# Substitutions in a minibinder against a CNP1-like protein

The target is a CNP1-like family protein from Hydrogenophaga.

Target sequence: MKQLWTVPLALGMAVCALPSHAQSVWQENEVPLPGPLQRSALIPFDMSTRTELQFSVDASSISVGSDRVLRYVLVARSNSGAENILYEGLRCETGEARNYARWNPSEQRWVPYSGTTPWRPLSGVAASLPAARLAYLAFCEGRTPTEPMERLLADLRRGGKNVGLR

Starting minibinder: QDDEEVEFLLELVMDMFYEFFIADPDGKPTKSQLRFFRDVVEEVKRRPDNPEYKELLEIMRRILDAWEKQ

The predicted pose of the binder on its target:
């Protein structure tokens, strides 16, 4: 029986030409909801696009999971003071971003999306432009999250990796 | 270009519609989100008039108004 299995193992090596299946094995971690927004930790960042909207990230919310996803709370504020507060993920490796939840200020809670939200490219998609900007300014070093977190935060607070360098 | 800024704003509204028609059909926008996205539509309206967006902006306003009433 075991020696008959060695012949199927040789065929299994031919089936190992299916490494494309192994390459599709990356899976996102379970994503717990974040803590409450820390307004004292908000860092404004400049969108390259001219708009009345103001964008900030909650520096205290920034994490890198074992899945290598950067997760953070994004605040978009209109000129009337209305806010769209989102929990997002960013993959530096693939150049993609994803929404997880929105803040409901009336109920003082995070509301997760019940359906599947897609991973969207950082380029060519307007909803990804704040994530793309954060990636450019501080979050990504090429295809990897900026490390250590202290450097990421320093670049973010400075308004970008090269801003203010002597 | 000038149109990239308008397209950014319009696509933000369209992405919010996707979230609540497709990704979370049992949910609805918060009141703060509705006000935020209404302000986005108003920013587009304050830019130079572009007739190719005019019908889209009216459709967007009607959707936002319908959600407000729920």
């Amino acid at each position: 029986m075991k020696q008959l299995w060695t012949v199927p193992l040789a065929l299994g090596m031919a089936v190992c030409a299916l490494p494309s299946h192994a390459q599709s094995v990356w899976q996102e971690n379970e994503v717990p909801l974040p803590g409450p927004l820390q307004r004292s930790a908000l860092i404004p960042f400049d969108m390259s696009t001219r708009t009345e909207l103001q964008f900030s990230v909650d520096a205290s919310s920034i994490s890198v999971g074992s899945d290598r996803v950067l997760r953070y709370v994004l605040v978009a504020r209109s000129n009337s003071g209305a806010e769209n507060i989102l929990y997002e993920g960013l993959r530096c490796e693939t150049g993609e971003a994803r929404n997880y939840a929105r803040w409901n200020p009336s109920e003082q809670r995070w509301v997760p999306y019940s359906g599947t939200t897609p991973w969207r490219p950082l380029s060519g998609v307007a909803a990804s432009l704040p994530a793309a900007r954060l990636a450019y300014l501080a979050f990504c070093e090429g295809r990897t999250p900026t490390e250590p977190m202290e450097r990421l935060l320093a670049d973010l607070r400075r308004g970008g990796k090269n801003v203010g360098l002597r | 270009q000038d149109d990239e800024e308008v397209e950014f704003l319009l696509e933000l509204v369209m992405d919010m519609f996707y979230e609540f028609f497709i990704a979370d059909p049992d949910g609805k926008p918060t009141k703060s989100q509705l006000r935020f996205f209404r302000d986005v539509v108003e920013e587009v309206k304050r830019r130079p008039d572009n007739p190719e967006y005019k019908e889209l902006l009216e459709i967007m306003r009607r959707i936002l108004d319908a959600w407000e009433k729920q």

All structures and effects on binding described here are computed, not measured.

## G27D

If G27D went into the starting binder, the current lead, would the predicted complex be more or less stable?

Less stable. G27, in a binder loop, only grazes target R102, whereas aspartate forms a salt bridge with it. However, the binder shifts, and its D15 loses a salt bridge to target R120. The new charge pair may not repay that rearrangement.

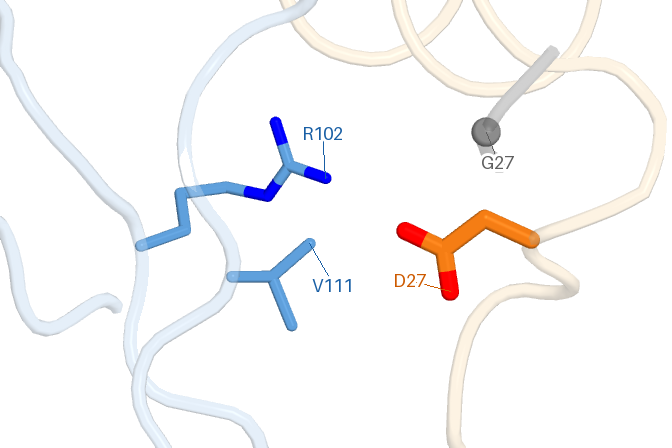
Close-up of G27D with target R102 and V111, showing the old side chain in gray, the new one in orange and target residues in blue. Each close-up shows one of several predicted models, with close polar atoms joined by dashes; a bond that most other predictions lack is treated as absent in the text.

## S32N

If S32N were the only difference from the current lead, would predicted binding remain the same?

No, it would decrease. In the binder's second helix, serine and asparagine both hydrogen-bond to the backbone of target E83 and touch P105. Asparagine also reaches target A82, but binder E19 loses its hydrogen bond to target N99 while gaining a salt bridge to R102. The local contacts do not explain the decline.

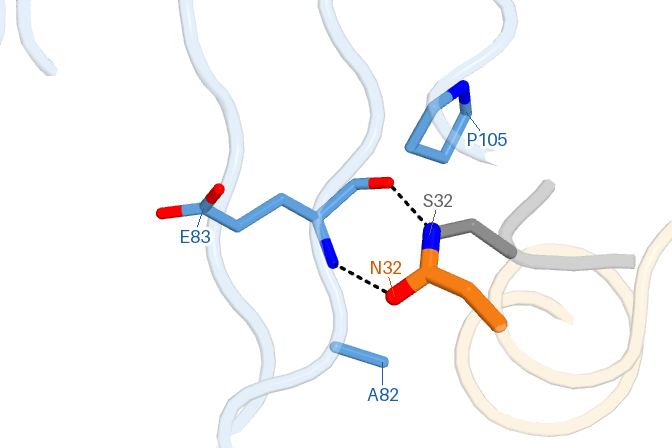
Close-up of S32N with target A82, E83 and P105.

## D24L/R46T

Does the D24L/R46T mutant gain or lose predicted affinity compared with the current lead?

It loses affinity. The binder's loop residue D24 forms a salt bridge with target R102 and a hydrogen bond with S114, while leucine offers only a contact with V111. In the second helix, threonine gives up R46's salt bridge to target E52. The binder shifts, and either lost charge pair could be responsible.

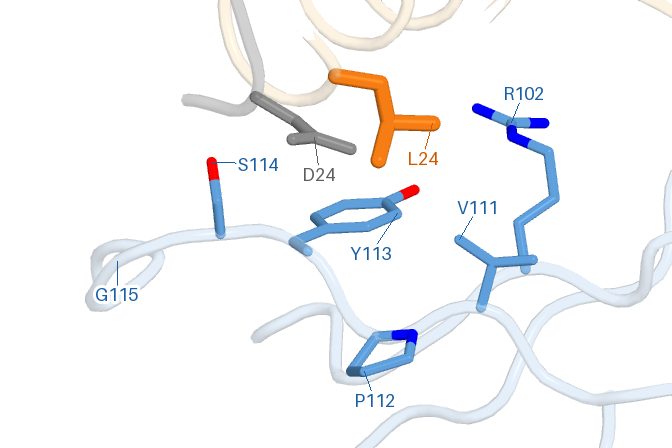
Close-up of D24L with target R102, V111, Y113 and S114 among the residues drawn.

## E5N/R35L

Is predicted binding preserved in the E5N/R35L mutant?

No, it is reduced. In the binder's first helix, asparagine still touches target R50 but lacks the charge for E5's salt bridge. In the second, leucine cannot make R35's hydrogen bond to target S80 and only brushes A82. Both losses may contribute.

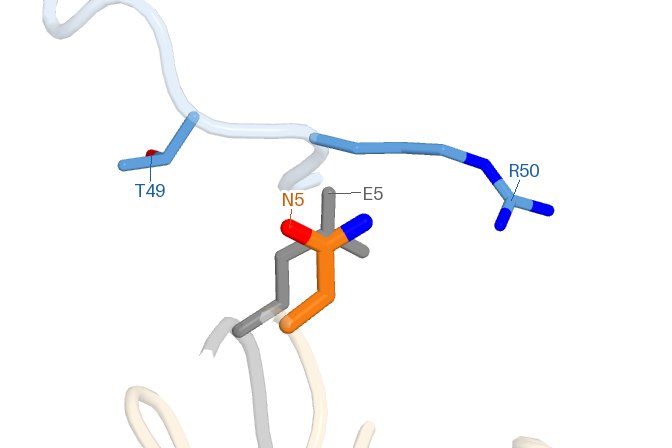
Close-up of E5N with target T49 and R50.

## D24W/R46N

Would D24W/R46N make the modelled complex more or less stable?

Much less stable. Neither new side chain keeps a lasting contact, so the binder loses its salt bridges from these positions to target R102 and E52, and it settles differently. Tryptophan's bulk apparently cannot replace a well-placed charge, though its effect is inseparable from that of R46N.

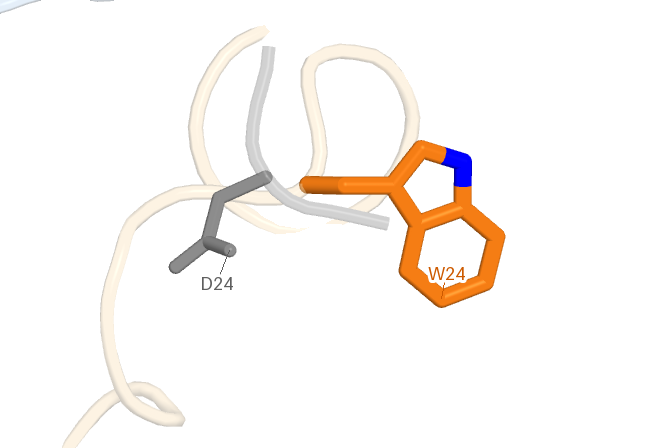
Close-up of D24W, with the old binder laid onto the new pose and no target residue near enough to draw.

## R35Q

With R35Q as the only change, would computed binding stay the same?

No, it would decrease. Glutamine keeps the binder's contact with target A82 but loses the hydrogen bond to S80. Leucine also lacks that bond, suggesting that arginine's long reach and polar tip are useful here.

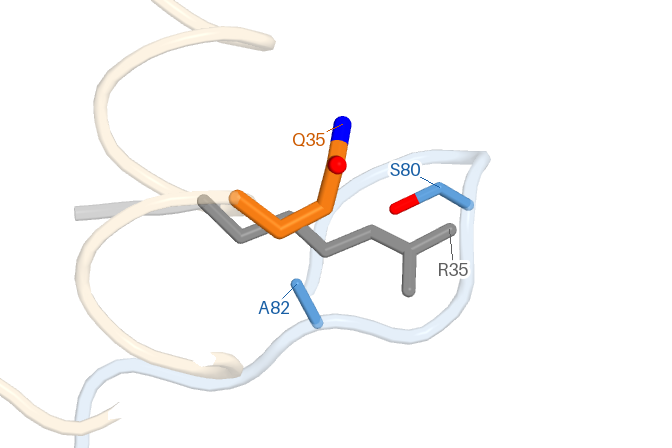
Close-up of R35Q with target S80 and A82.

## T30F

Is the T30F mutant predicted to gain or lose affinity?

It gains affinity. T30, in the loop between the binder's helices, touches only target N104. Phenylalanine spreads across R102, W103, N104 and V111, and its ring probably covers a strand surface that threonine leaves exposed. The gain comes despite binder D15 losing its salt bridge to target R120. T30F is carried forward as the current lead.

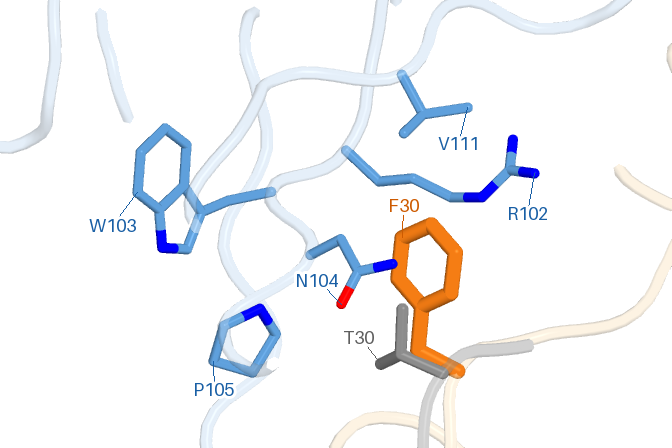
Close-up of T30F with target R102, W103, N104, P105 and V111.

## D39S/E43K

Does modelled binding survive D39S/E43K?

Yes, it is essentially preserved. In the binder's second helix, serine keeps D39's hydrogen bond to target S78 but drops the one to S80. Lysine turns E43's like-charge approach to target E52 into a salt bridge, while giving up hydrogen bonds to T51 and the E52 backbone. Gains and losses may cancel, and the current lead stays.

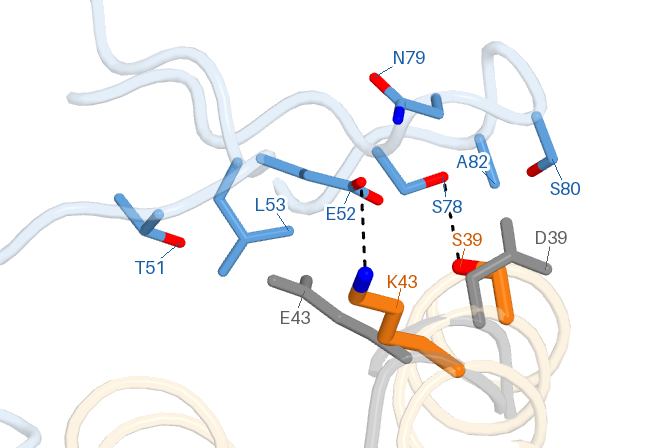
Close-up of D39S/E43K with target T51, E52, S78 and S80 among the residues drawn.

## F8E/R47K

If F8E/R47K went into the binder, would the predicted complex be more or less stable?

More stable. F8, in the binder's first helix, rests against target M47, T49, A126 and L129. Glutamate keeps M47 and T49, reaches S128, and hydrogen-bonds to S48 and T49, whose hydroxyl groups plausibly suit a polar partner. Binder E5 also regains its salt bridge to target R50.

In a binder loop, lysine loses R47's hydrogen bond to the target R50 backbone and sits near that residue's positive charge. F8E looks the likelier benefit, but neither substitution is tested alone. Both join T30F in the current lead.

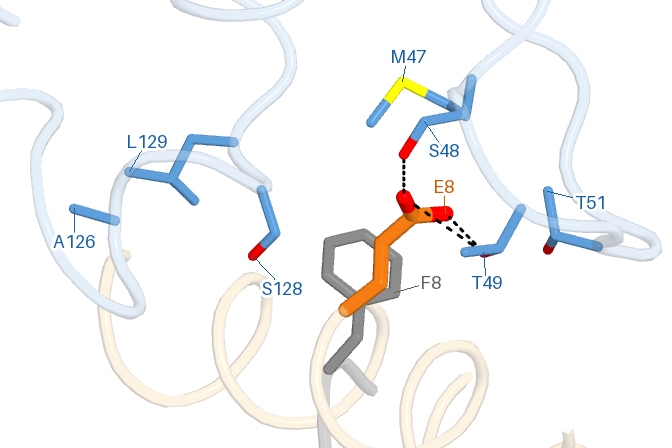
Close-up of F8E with target M47, S48, T49, A126, S128 and L129 among the residues drawn.

## F36L

If F36L alone were added to the current lead, would predicted binding remain the same?

No, it would decrease sharply. F36, in the binder's second helix, lies across target L53, A76, R77, S78, A82 and N84. Leucine retains much of this patch and adds E83, but loses R77 and S78. A broad, flat ring probably fits this surface better than a branched side chain.

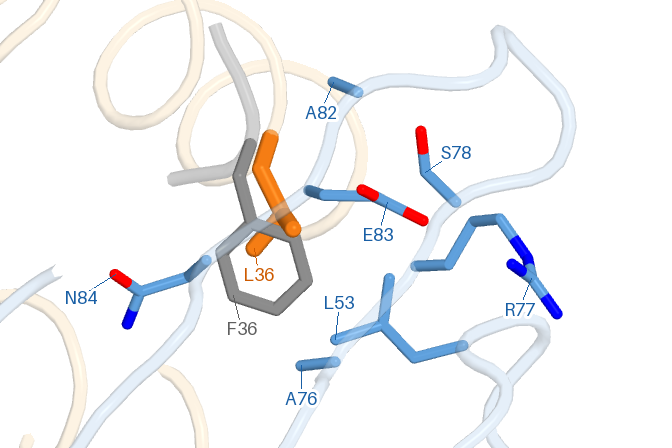
Close-up of F36L with target L53, A76, R77, S78, A82, E83 and N84.

## Q1M/G27D

Does Q1M/G27D raise or lower the computed affinity?

It lowers it greatly. The binder's first residue has no lasting target contact in either form. D27 gains a salt bridge to target R102 and hydrogen bonds to S114, but binder E8, L9 and E11 lose contacts with target M47, L53 and A126, respectively. As with G27D alone, an attractive local interaction comes with losses elsewhere.

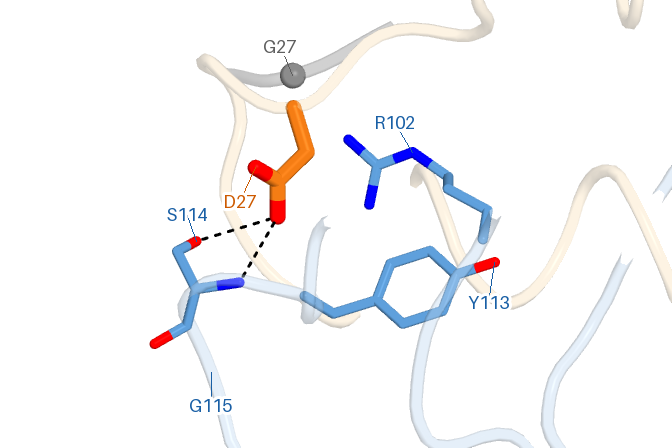
Close-up of G27D with target R102, Y113, S114 and G115.

## A23P

Is predicted binding preserved in the A23P mutant?

No, it is greatly reduced. A23, at the end of the binder's first helix, nestles against target Y113 and T117, and its backbone hydrogen-bonds to S114 and G115. Proline keeps none of this. Its ring restricts the backbone and removes the amide hydrogen, which likely spoils this close fit.

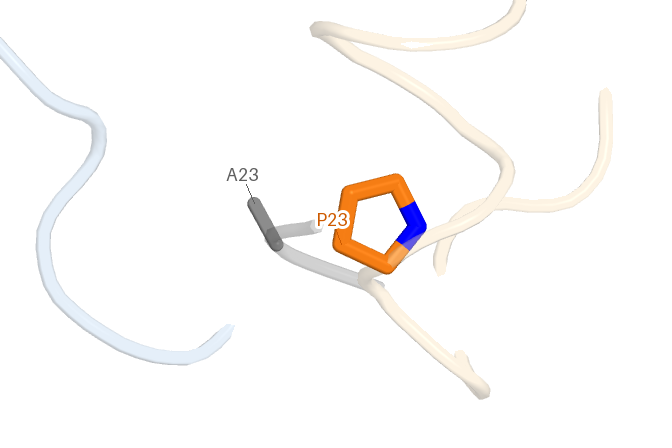
Close-up of A23P, with the old binder laid onto the new pose and no target residue near enough to draw.

## I22P/S32N

Would I22P/S32N leave the modelled complex more or less stable?

Far less stable. Proline loses binder I22's contact with target P118 and may distort the first helix. Binder S32 only skims the target in the current lead, while asparagine hydrogen-bonds to the E83 backbone and touches P105. This mutant alone cannot apportion the loss.

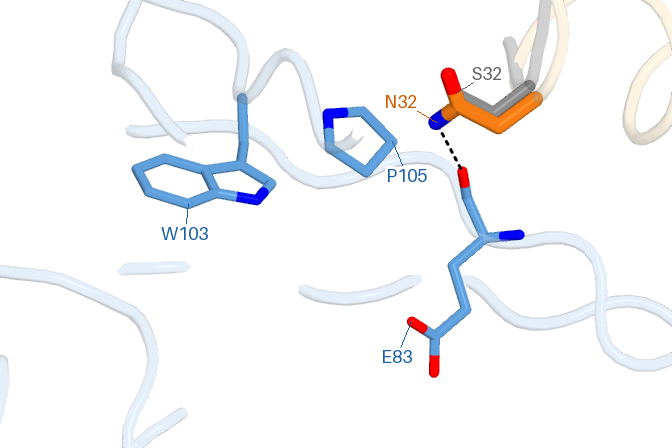
Close-up of S32N with target E83, W103 and P105.

## S32N in the current lead

Would computed binding stay the same with S32N by itself?

No, it would fall steeply. Asparagine again engages target E83 and P105, yet the distant binder E8 leaves target M47, T49 and S128. Any link between these sites is unclear, but the predictions prefer serine in both backgrounds.

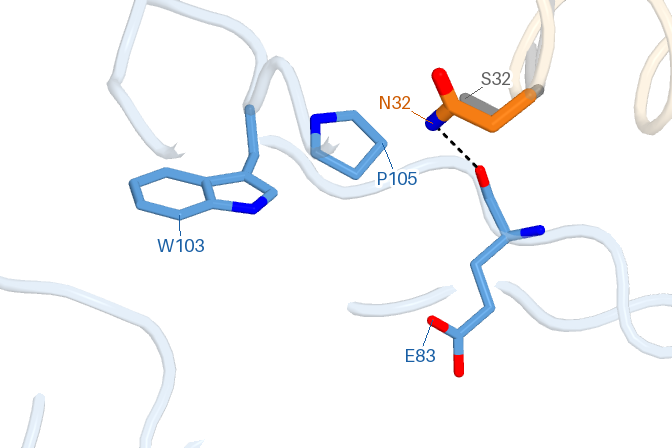
Close-up of S32N with target E83, W103 and P105.

## I22P

Does I22P by itself gain or lose predicted affinity?

It loses a great deal. The binder's hydrophobic contact with target P118 disappears, and proline probably strains the helix just before A23. Either half of I22P/S32N is therefore enough for a large predicted loss.

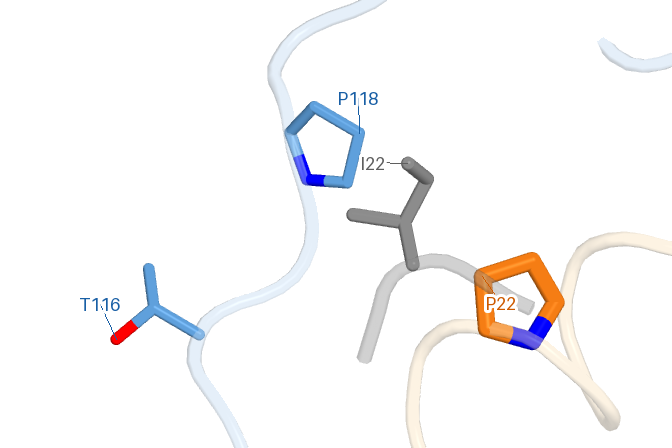
Close-up of I22P with target T116 and P118.

## F36S

Is modelled binding retained with F36S?

No, it is greatly reduced, and the binder cannot be placed reliably on the target. Specific new contacts are therefore unknown. Small, polar serine presumably leaves bare the patch around target L53 and A76 that phenylalanine covers.

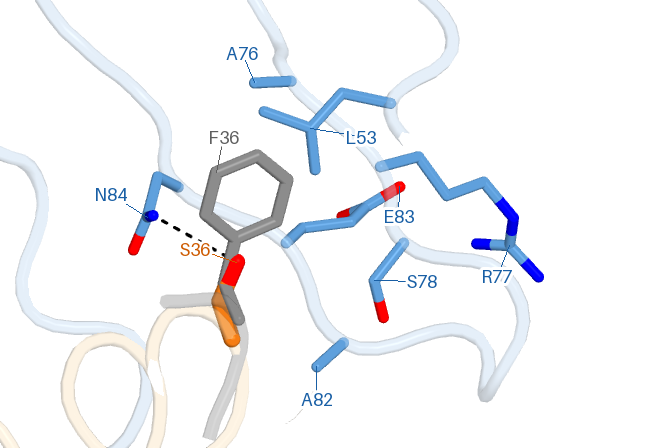
Close-up of F36S with target L53, A76, R77, S78, A82, E83 and N84.

## S32N/F36L

If S32N/F36L went into the binder, would the predicted complex be more or less stable?

Much less stable. N32 hydrogen-bonds to the target E83 backbone, and L36 reaches most of phenylalanine's partners, including R77 this time, but still misses S78. Binder E5 also loses its salt bridge to target R50. Each substitution is unfavorable alone, and neither rescues the other.

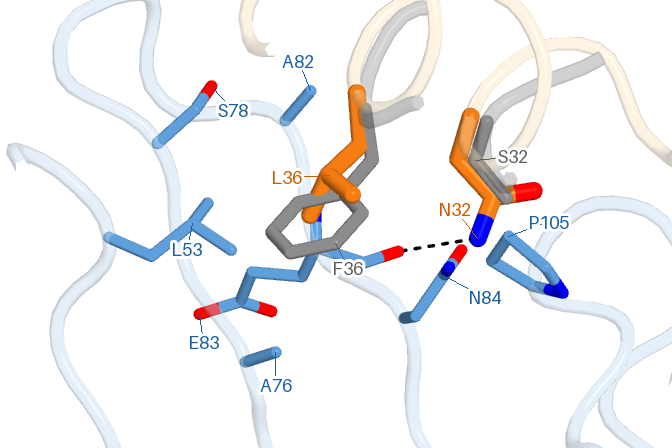
Close-up of S32N/F36L with target L53, A76, S78, A82, E83, N84 and P105.

## E19F/F37W

If E19F/F37W were the only difference, would expected binding remain the same?

No, it would drop substantially. E19, in the binder's first helix, touches target N99, Y113 and T117, whereas phenylalanine keeps only Y113. In the second helix, tryptophan makes fainter contact with target N84 than F37 does. Extra bulk may fit poorly at either site.

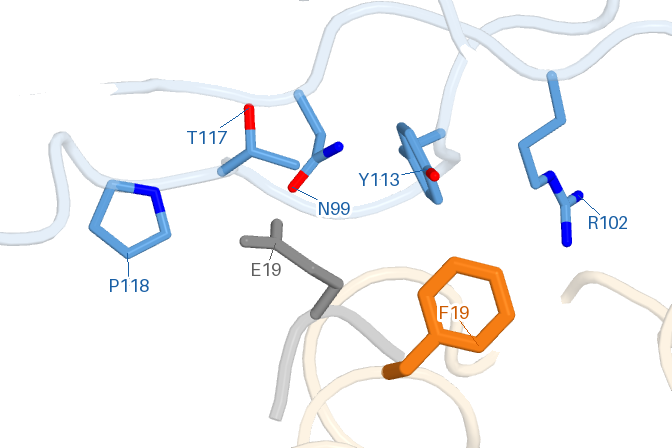
Close-up of E19F with target N99, R102, Y113, T117 and P118.

## D2T

Does the D2T mutant gain or lose computed affinity?

It loses heavily. Neither residue, at the start of the binder's first helix, holds a target contact, so direct interactions do not explain this. Binder E8 loses target M47, as it does in many other mutants of this lead. That arrangement may be fragile in the model, so these large drops need not be wholly local effects.

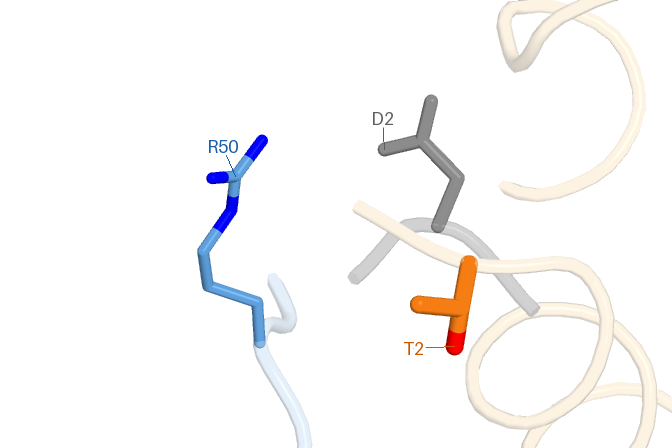
Close-up of D2T with target R50.

## What the target wants from a binder

The best design overall carries F8E/T30F/R47K and is predicted to bind better than the starting binder, with a confidently modelled interface.

Final sequence: QDDEEVEELLELVMDMFYEFFIADPDGKPFKSQLRFFRDVVEEVKRKPDNPEYKELLEIMRRILDAWEKQ

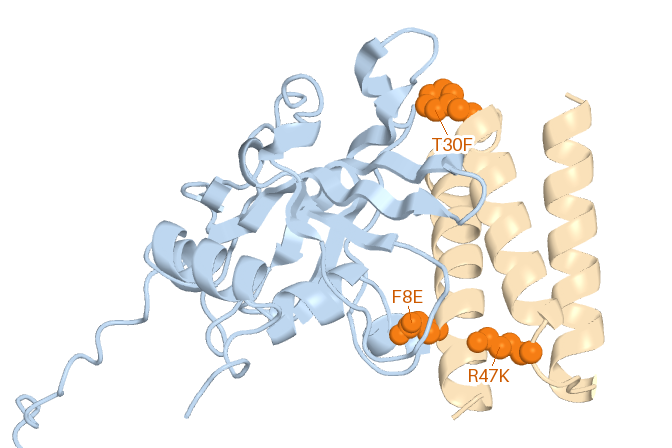
The final complex, with the target pale blue, the binder pale orange and side chains that differ from the start as orange spheres.

The predictions favor aromatic rings at binder positions 30 and 36: one across target R102, W103, N104 and V111, the other over L53, A76 and their neighbors. They also favor hydrophobic I22 against target P118, and A23 with its backbone free to bond to the target's S114–G115 loop.

Around these anchors, the preferred binder pairs E5 with target R50, D24 with R102 and R46 with E52, and places E8 by the hydroxyls of target S48 and T49. Evidence for these polar positions comes only from paired substitutions. Binder positions 39 and 43 tolerate a joint change to serine and lysine.

The predictions argue against proline at binder positions 22 and 23, smaller side chains at 36, the bulkier E19F/F37W pair, and replacing R35 with glutamine. They also disfavor G27D and S32N, where an added salt bridge or hydrogen bond does not make a better overall interface.